How does a small helical protein grip a surface that is partly oily and partly polar? This site on a PTS EIIB type-2 domain-containing protein from Bacillota mixes flexible methionines with glycines, small polar residues and lysines. A binder has to cover the greasy parts without stranding groups that would otherwise hydrogen-bond to water.

The target: MAGKLKLLVCCGNGAGTSMMIKLNVEKVTKKMGLGIQEIRHCAVSEGKSAAGQYDIVLCSKNFVSMFADAEKRGTKIVGLKNVMSAKEIEEGLAAAINK

The starting binder, a 79-residue miniprotein: SESDRYSTRELEAIFRRFARRLDVAARRGPRAARRLLREFERFQAGFDFDRLPKRIIRQALDLVDEMEDRLEAARRAAQ

Co-folded model of the target and the binder:
């Protein structure tokens, strides 16, 4: 995947949880050397409507089905079992980028 | 990892202490609330969340959500 990526972080929790996950994603993307245009965090309901504008959505695996329309339109969905797992975030991003 | 220094019971007690301090910090104002939030973030910054029980992770995230809510409320009260 060429160019800079737009990432959306949605977890279904409050603003603090989304911020913490976003910070963790930022650390992982820096470790991976990814070009990032934007990392936005928001509630799942807001993210559902916005997801199609992003390259990759990261969310709790419980919410993956809510992004099915965006996935059909080309957005990659990374569902996380442990939303704070750096390993899951890295593996999910790597898989999304290579498709 | 820093989380290896603590048992789950110790972490729960530490989280409860942060929650009690949040009541005081939020009443003082948004700067005190933000300072406490930064302290909690530093406390858990070295944690390996892949090694923590789900219950502990949920408690940490619930606490940071409460801290953000109280910080926002304190900011609105100061305007």

Every structure and binding effect here is computed, and nothing has been measured. Each design makes one or two swaps in the template, meaning the best binder so far, and is compared with it.

The first design is I57L, on the binder's third helix, where Ile57 rests against the target's Met84. Predicted affinity decreases, and the model cannot place the binder with confidence. Leucine only moves a branch along the side chain, so shape may matter, but there are no reliable contacts to check.

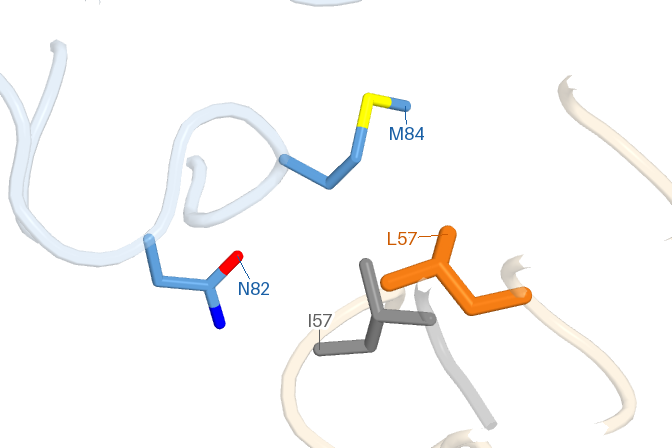
I57L near the target's Asn82 and Met84, with the old side chain gray, the new one orange and target residues blue. Here and below, any dashes link polar atoms that lie close in one sampled model; a bond that most other predictions lack is treated as absent in the text.

V64A+E68A trims two side chains on the same helix. Val64 touches the target's Gly16 and Met20, and Glu68 touches Gly16. Predicted affinity increases sharply, and this becomes the template. Ala64 keeps both contacts, Ala68 meets the target's Ala15, and the binder's Leu61 now reaches Met20. Less bulk or one less negative charge may let the helix settle better, though neither swap can claim the gain alone.

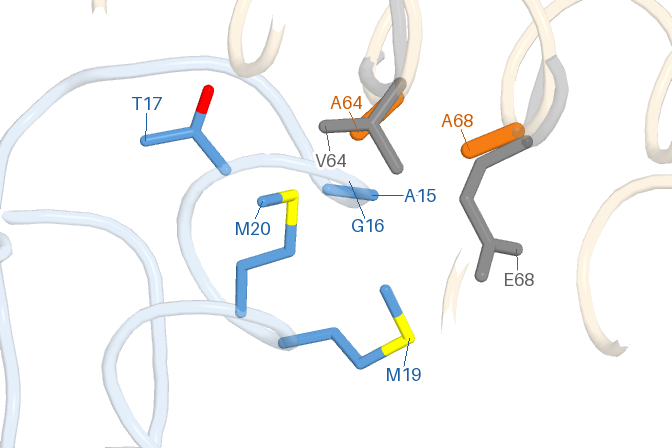
V64A+E68A beside the target's Ala15, Gly16, Thr17, Met19 and Met20.

F49Y adds a hydroxyl to a binder loop residue whose ring lies against the target's Met84. The design is more likely to bind, by the model, so Tyr49 stays. It keeps Met84, and its backbone forms a hydrogen bond to the target's Asn82, one the starting binder had but the template lacked. Since that bond does not use the hydroxyl, the benefit may be indirect, through how the loop sits.

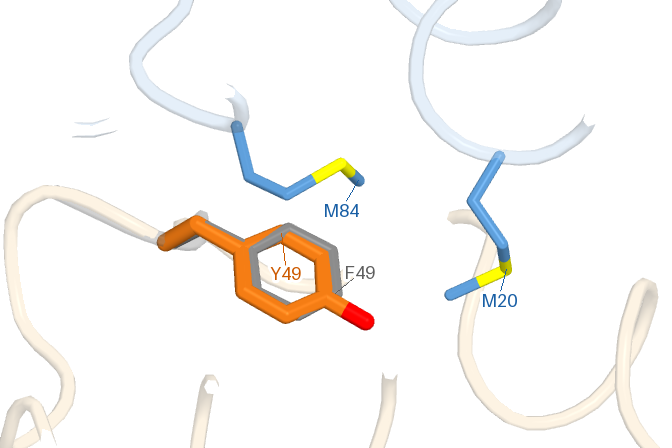
F49Y with the target's Met20 and Met84.

A45L+A64V enlarges two alanines. Ala45, on the second helix, offers only a backbone hydrogen bond to the target's Lys27, while Ala64 touches Gly16 and Met20. Predicted affinity is about the same, and the template stands. Leu45 adds contacts with the target's Met20, Leu23 and Asn24, Val64 matches the alanine's contacts, and the binder's Glu41 leaves Met19. Gains and losses may cancel.

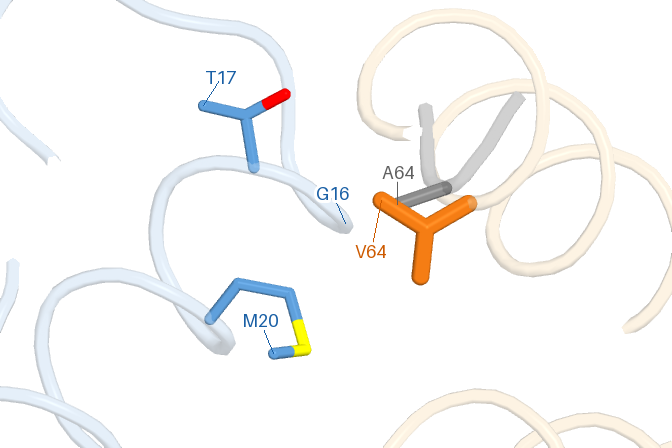
The A64V swap near the target's Gly16, Thr17 and Met20.

Q44A+A45L pairs that same leucine with a smaller neighbor, replacing a glutamine that leans on the target's Met20. Predicted affinity increases, and both swaps enter the template. Ala44 only grazes Met20, while Leu45 covers Met20, Leu23 and Asn24 and retains the Lys27 bond. The binder's Glu41 shifts from Met19 to Met20, which Phe40 and Ala64 no longer touch. Shortening residue 44 may let the leucine fit this largely oily patch better, but the credit belongs to the pair.

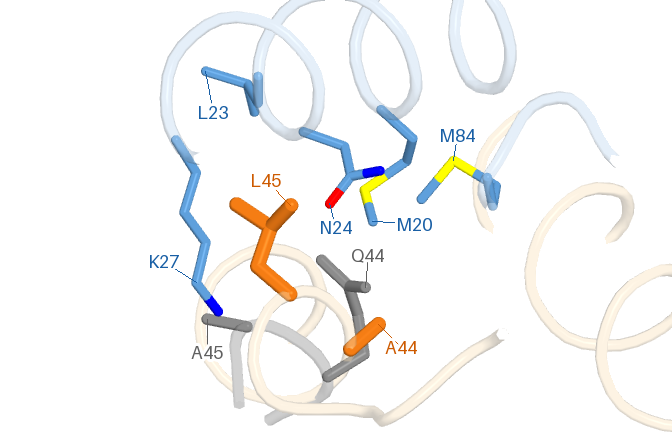
Q44A+A45L with the target's Met20, Leu23, Asn24, Lys27 and Met84.

L61H changes a central residue of the third helix. Leu61 contacts the target's Thr17, Met20 and Met84, and its backbone hydrogen-bonds to Thr17. By the model, this design is less likely to bind. His61 preserves everything but the Met20 contact. A polar ring is probably a poor match for a spot between two methionines.

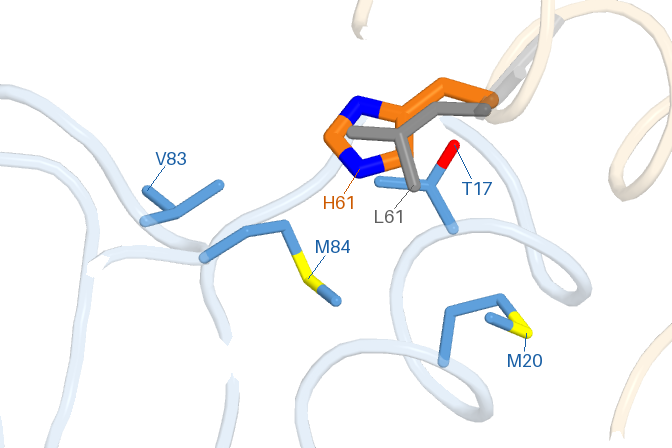
L61H among the target's Thr17, Met20, Val83 and Met84.

In E41L+A64G, the outgoing glutamate lies along the target's Met20 and Leu23, and the alanine against Gly16. Predicted affinity decreases. Leu41 touches Met19 and Met20, and Gly64 hardly reaches the target. The binder's Phe40 regains Met20 as Leu45 loses it. The reshuffled packing could be responsible, as could glycine's tendency to loosen a helix.

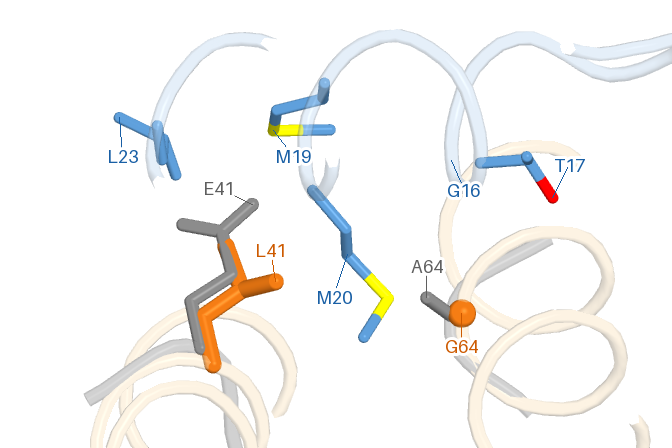
E41L+A64G beside the target's Gly16, Thr17, Met19, Met20 and Leu23.

D65S shortens an aspartate that nestles against the target's Gly14, Gly16 and Thr17. It hydrogen-bonds to the backbone of the last two and to the Thr17 side chain. The result is a large decrease in predicted affinity. Ser65 touches only Thr17 and makes none of those bonds, and the binder's Leu61 loses Thr17 too. The first turn of a helix exposes backbone NH groups that suit a carboxylate, and serine is probably too short, as well as uncharged, to stand in.

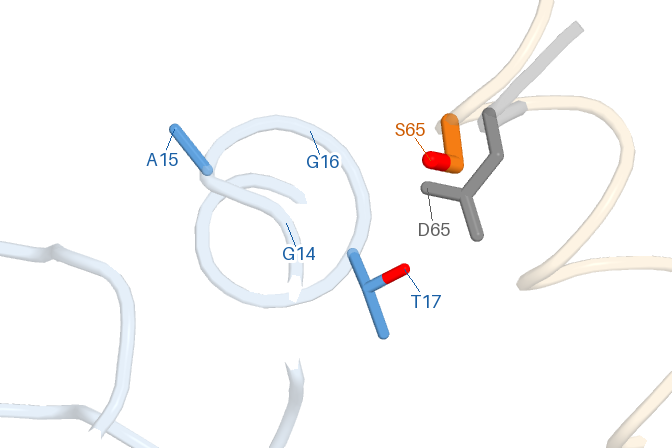
D65S with the target's Gly14, Ala15, Gly16 and Thr17.

L45V+A64H shrinks the leucine covering the target's Met20, Leu23 and Asn24 and enlarges the alanine beside Gly16. The model finds binding less likely. The binder takes a different pose, with Val45 making no lasting contact and His64 touching Met84 and hydrogen-bonding to its backbone. Either valine's shorter reach or a polar ring at position 64 could have unsettled the original arrangement.

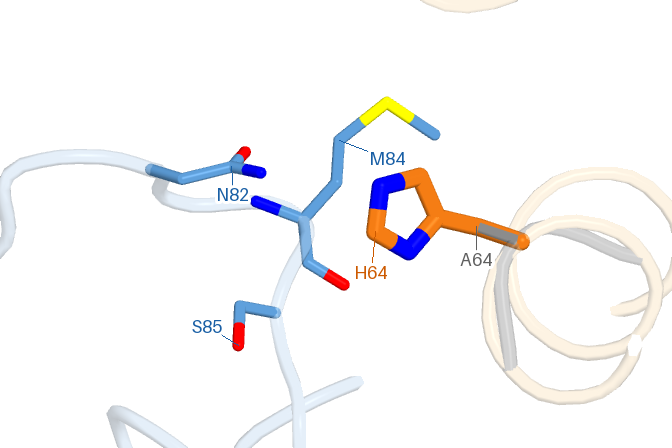
A64H near the target's Asn82, Met84 and Ser85, with the old binder laid onto the new pose.

Next comes D50M+I57F. In the binder's loop, Asp50 sits against the target's Ser85 and hydrogen-bonds to it and to the backbone of Ala86 and Lys87. Ile57 by now just brushes Asn82. Predicted affinity decreases steeply, and no dependable pose emerges. Methionine cannot replace a carboxylate's hydrogen bonds at the start of this second target helix, a plausible cause, although the bulky Phe57 may contribute.

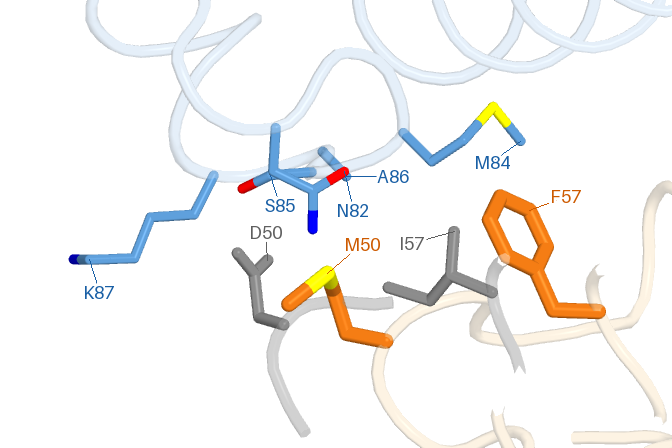
D50M+I57F with the target's Asn82, Met84, Ser85, Ala86 and Lys87.

L61M+A64V keeps both positions hydrophobic, replacing the leucine on the target's Thr17, Met20 and Met84 and the alanine on Gly16. Predicted affinity holds roughly steady, so the template is unchanged. Met61 reproduces the leucine's contacts and Val64 adds Met20, while the binder's Asp65 packs less against Thr17. A flexible, oily side chain seems able to do leucine's job, at least in this pairing.

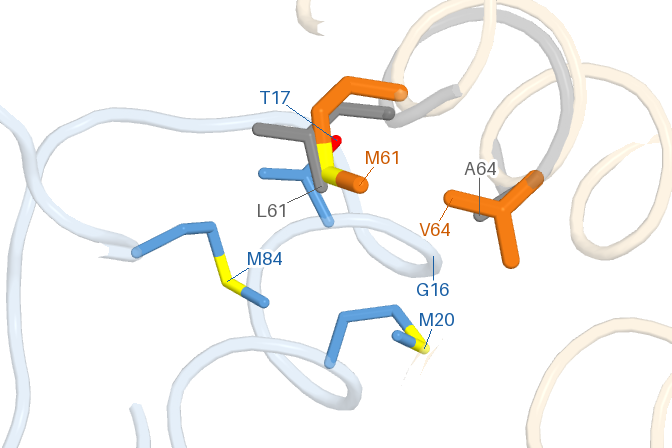
L61M+A64V beside the target's Gly16, Thr17, Met20 and Met84.

D50E+A68D lengthens the aspartate bonded to the target's Ser85, Ala86 and Lys87, and puts a charge where alanine meets Ala15. This design is far less likely to bind, by the model. The pose changes, leaving Glu50 skimming Ala15 and Gly16 while Asp68 forms a salt bridge with Lys87. Position 50 may need aspartate's exact reach, or position 68 may resist an acid, which would agree with the earlier removal of Glu68.

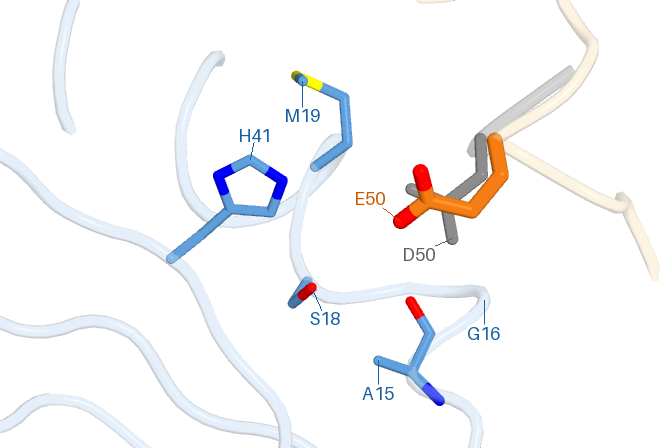
D50E near the target's Ala15, Gly16, Ser18, Met19 and His41, with the old binder laid onto the new pose.

L61Q puts an amide in place of the leucine that spans the target's Thr17, Met20 and Met84. Predicted affinity decreases. Gln61 holds on to Thr17 but loses both methionines, and the binder's Asp65 again packs less against Thr17. Glutamine is about as long as methionine, so polarity is the likelier problem, as with histidine.

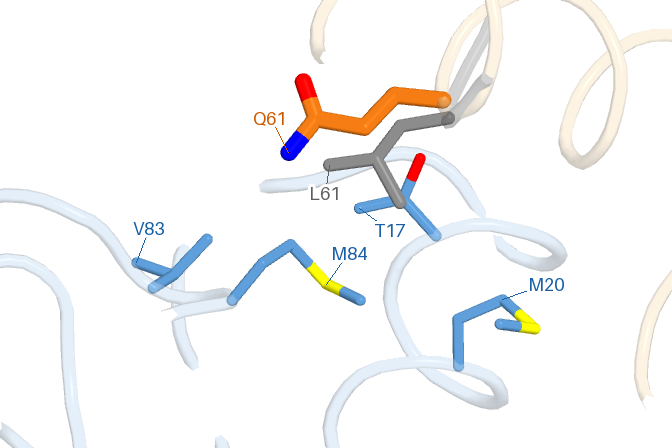
L61Q among the target's Thr17, Met20, Val83 and Met84.

L61V+A68K shortens the same leucine, with its hold on Thr17 and both methionines, and replaces the alanine on Ala15 with lysine. Binding becomes much less likely in the model, which gives no trustworthy pose. Valine may be too short to bridge the methionines, or a long, charged residue may not suit position 68. The two cannot be separated here.

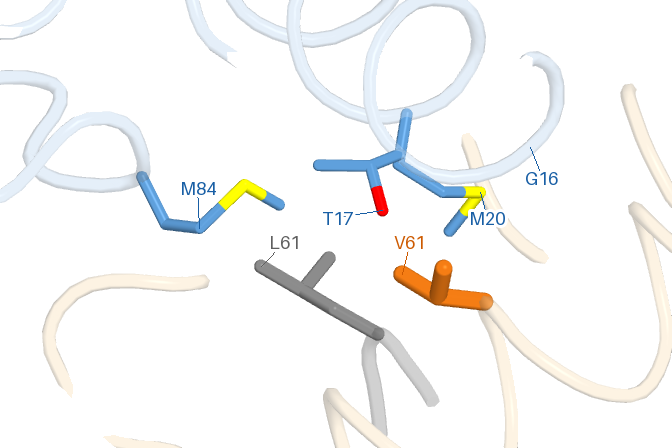
L61V with the target's Gly16, Thr17, Met20 and Met84.

L45Y+Y49L exchanges two binder residues: the leucine on the target's Met20, Leu23 and Asn24, and the tyrosine that covers Met84 and bonds to Asn82. Predicted affinity decreases greatly. Tyr45 lies against Leu23 and Lys27, away from Met20 and Asn24. Leu49 touches Asn24 and Met84 but lacks the Asn82 bond, and the binder's Leu61 loses its bond to Thr17. New contacts form elsewhere, yet the exchange appears to pull the interface out of alignment.

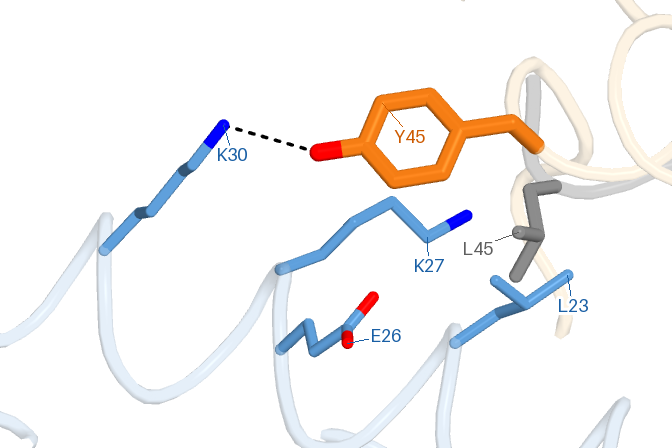
L45Y near the target's Leu23, Glu26, Lys27 and Lys30, with the old binder laid onto the new pose.

L61F+A64L adds bulk where leucine meets the target's Thr17, Met20 and Met84 and alanine meets Gly16. By the model, binding is about as likely as before, and the template stays. Phe61 trades Met20 for Val83, while Leu64 picks up Met20. The binder's Asp50 loses its bond to Lys87, and Asp65 packs less against Thr17. Larger oily groups apparently fit, but may slightly disturb the aspartates.

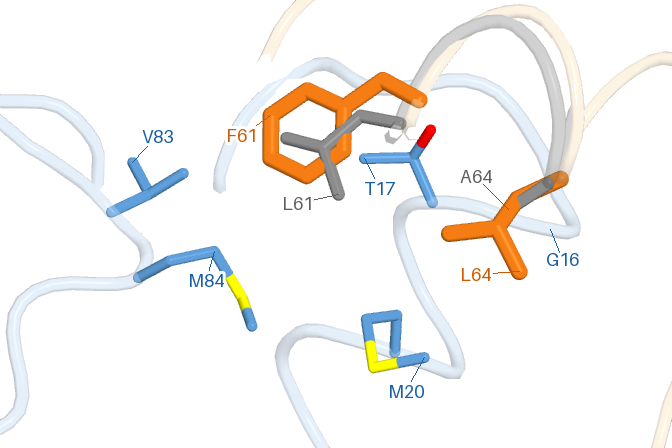
L61F+A64L beside the target's Gly16, Thr17, Met20, Val83 and Met84.

The best design overall carries Q44A+A45L+F49Y+V64A+E68A. Its predicted affinity is far higher than the starting binder's, and its interface is modelled with confidence.

Its sequence: SESDRYSTRELEAIFRRFARRLDVAARRGPRAARRLLREFERFALGFDYDRLPKRIIRQALDLADEMADRLEAARRAAQ

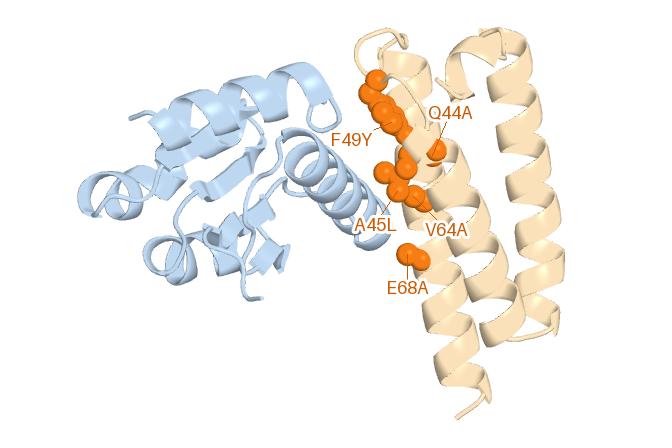
The whole final complex, with the target pale blue, the binder pale orange and side chains that differ from the start as orange spheres.

The predictions favor a hydrophobic center held between two aspartates, each capping the start of a target helix. The binder's Asp65, bonded to Gly16 and Thr17, has the clearest support. Asp50 plays a similar part at Ser85, Ala86 and Lys87, although it was only changed in pairs.

Between them, the model prefers a sizable nonpolar residue at binder position 61, against the target's methionines. Leucine serves, and methionine or phenylalanine is tolerated alongside a larger residue 64. It also favors tyrosine at 49 over Met84, and leucine at 45, next to Ala44, over Met20, Leu23 and Asn24. Alanine suits position 68, and position 64 accepts alanine or a somewhat larger aliphatic side chain.

The swaps to avoid, on these predictions, are polar residues at 61, serine at 65 and leucine at 57. Paired designs also caution against replacing Asp50, putting a charge at 68, or using glycine or histidine at 64.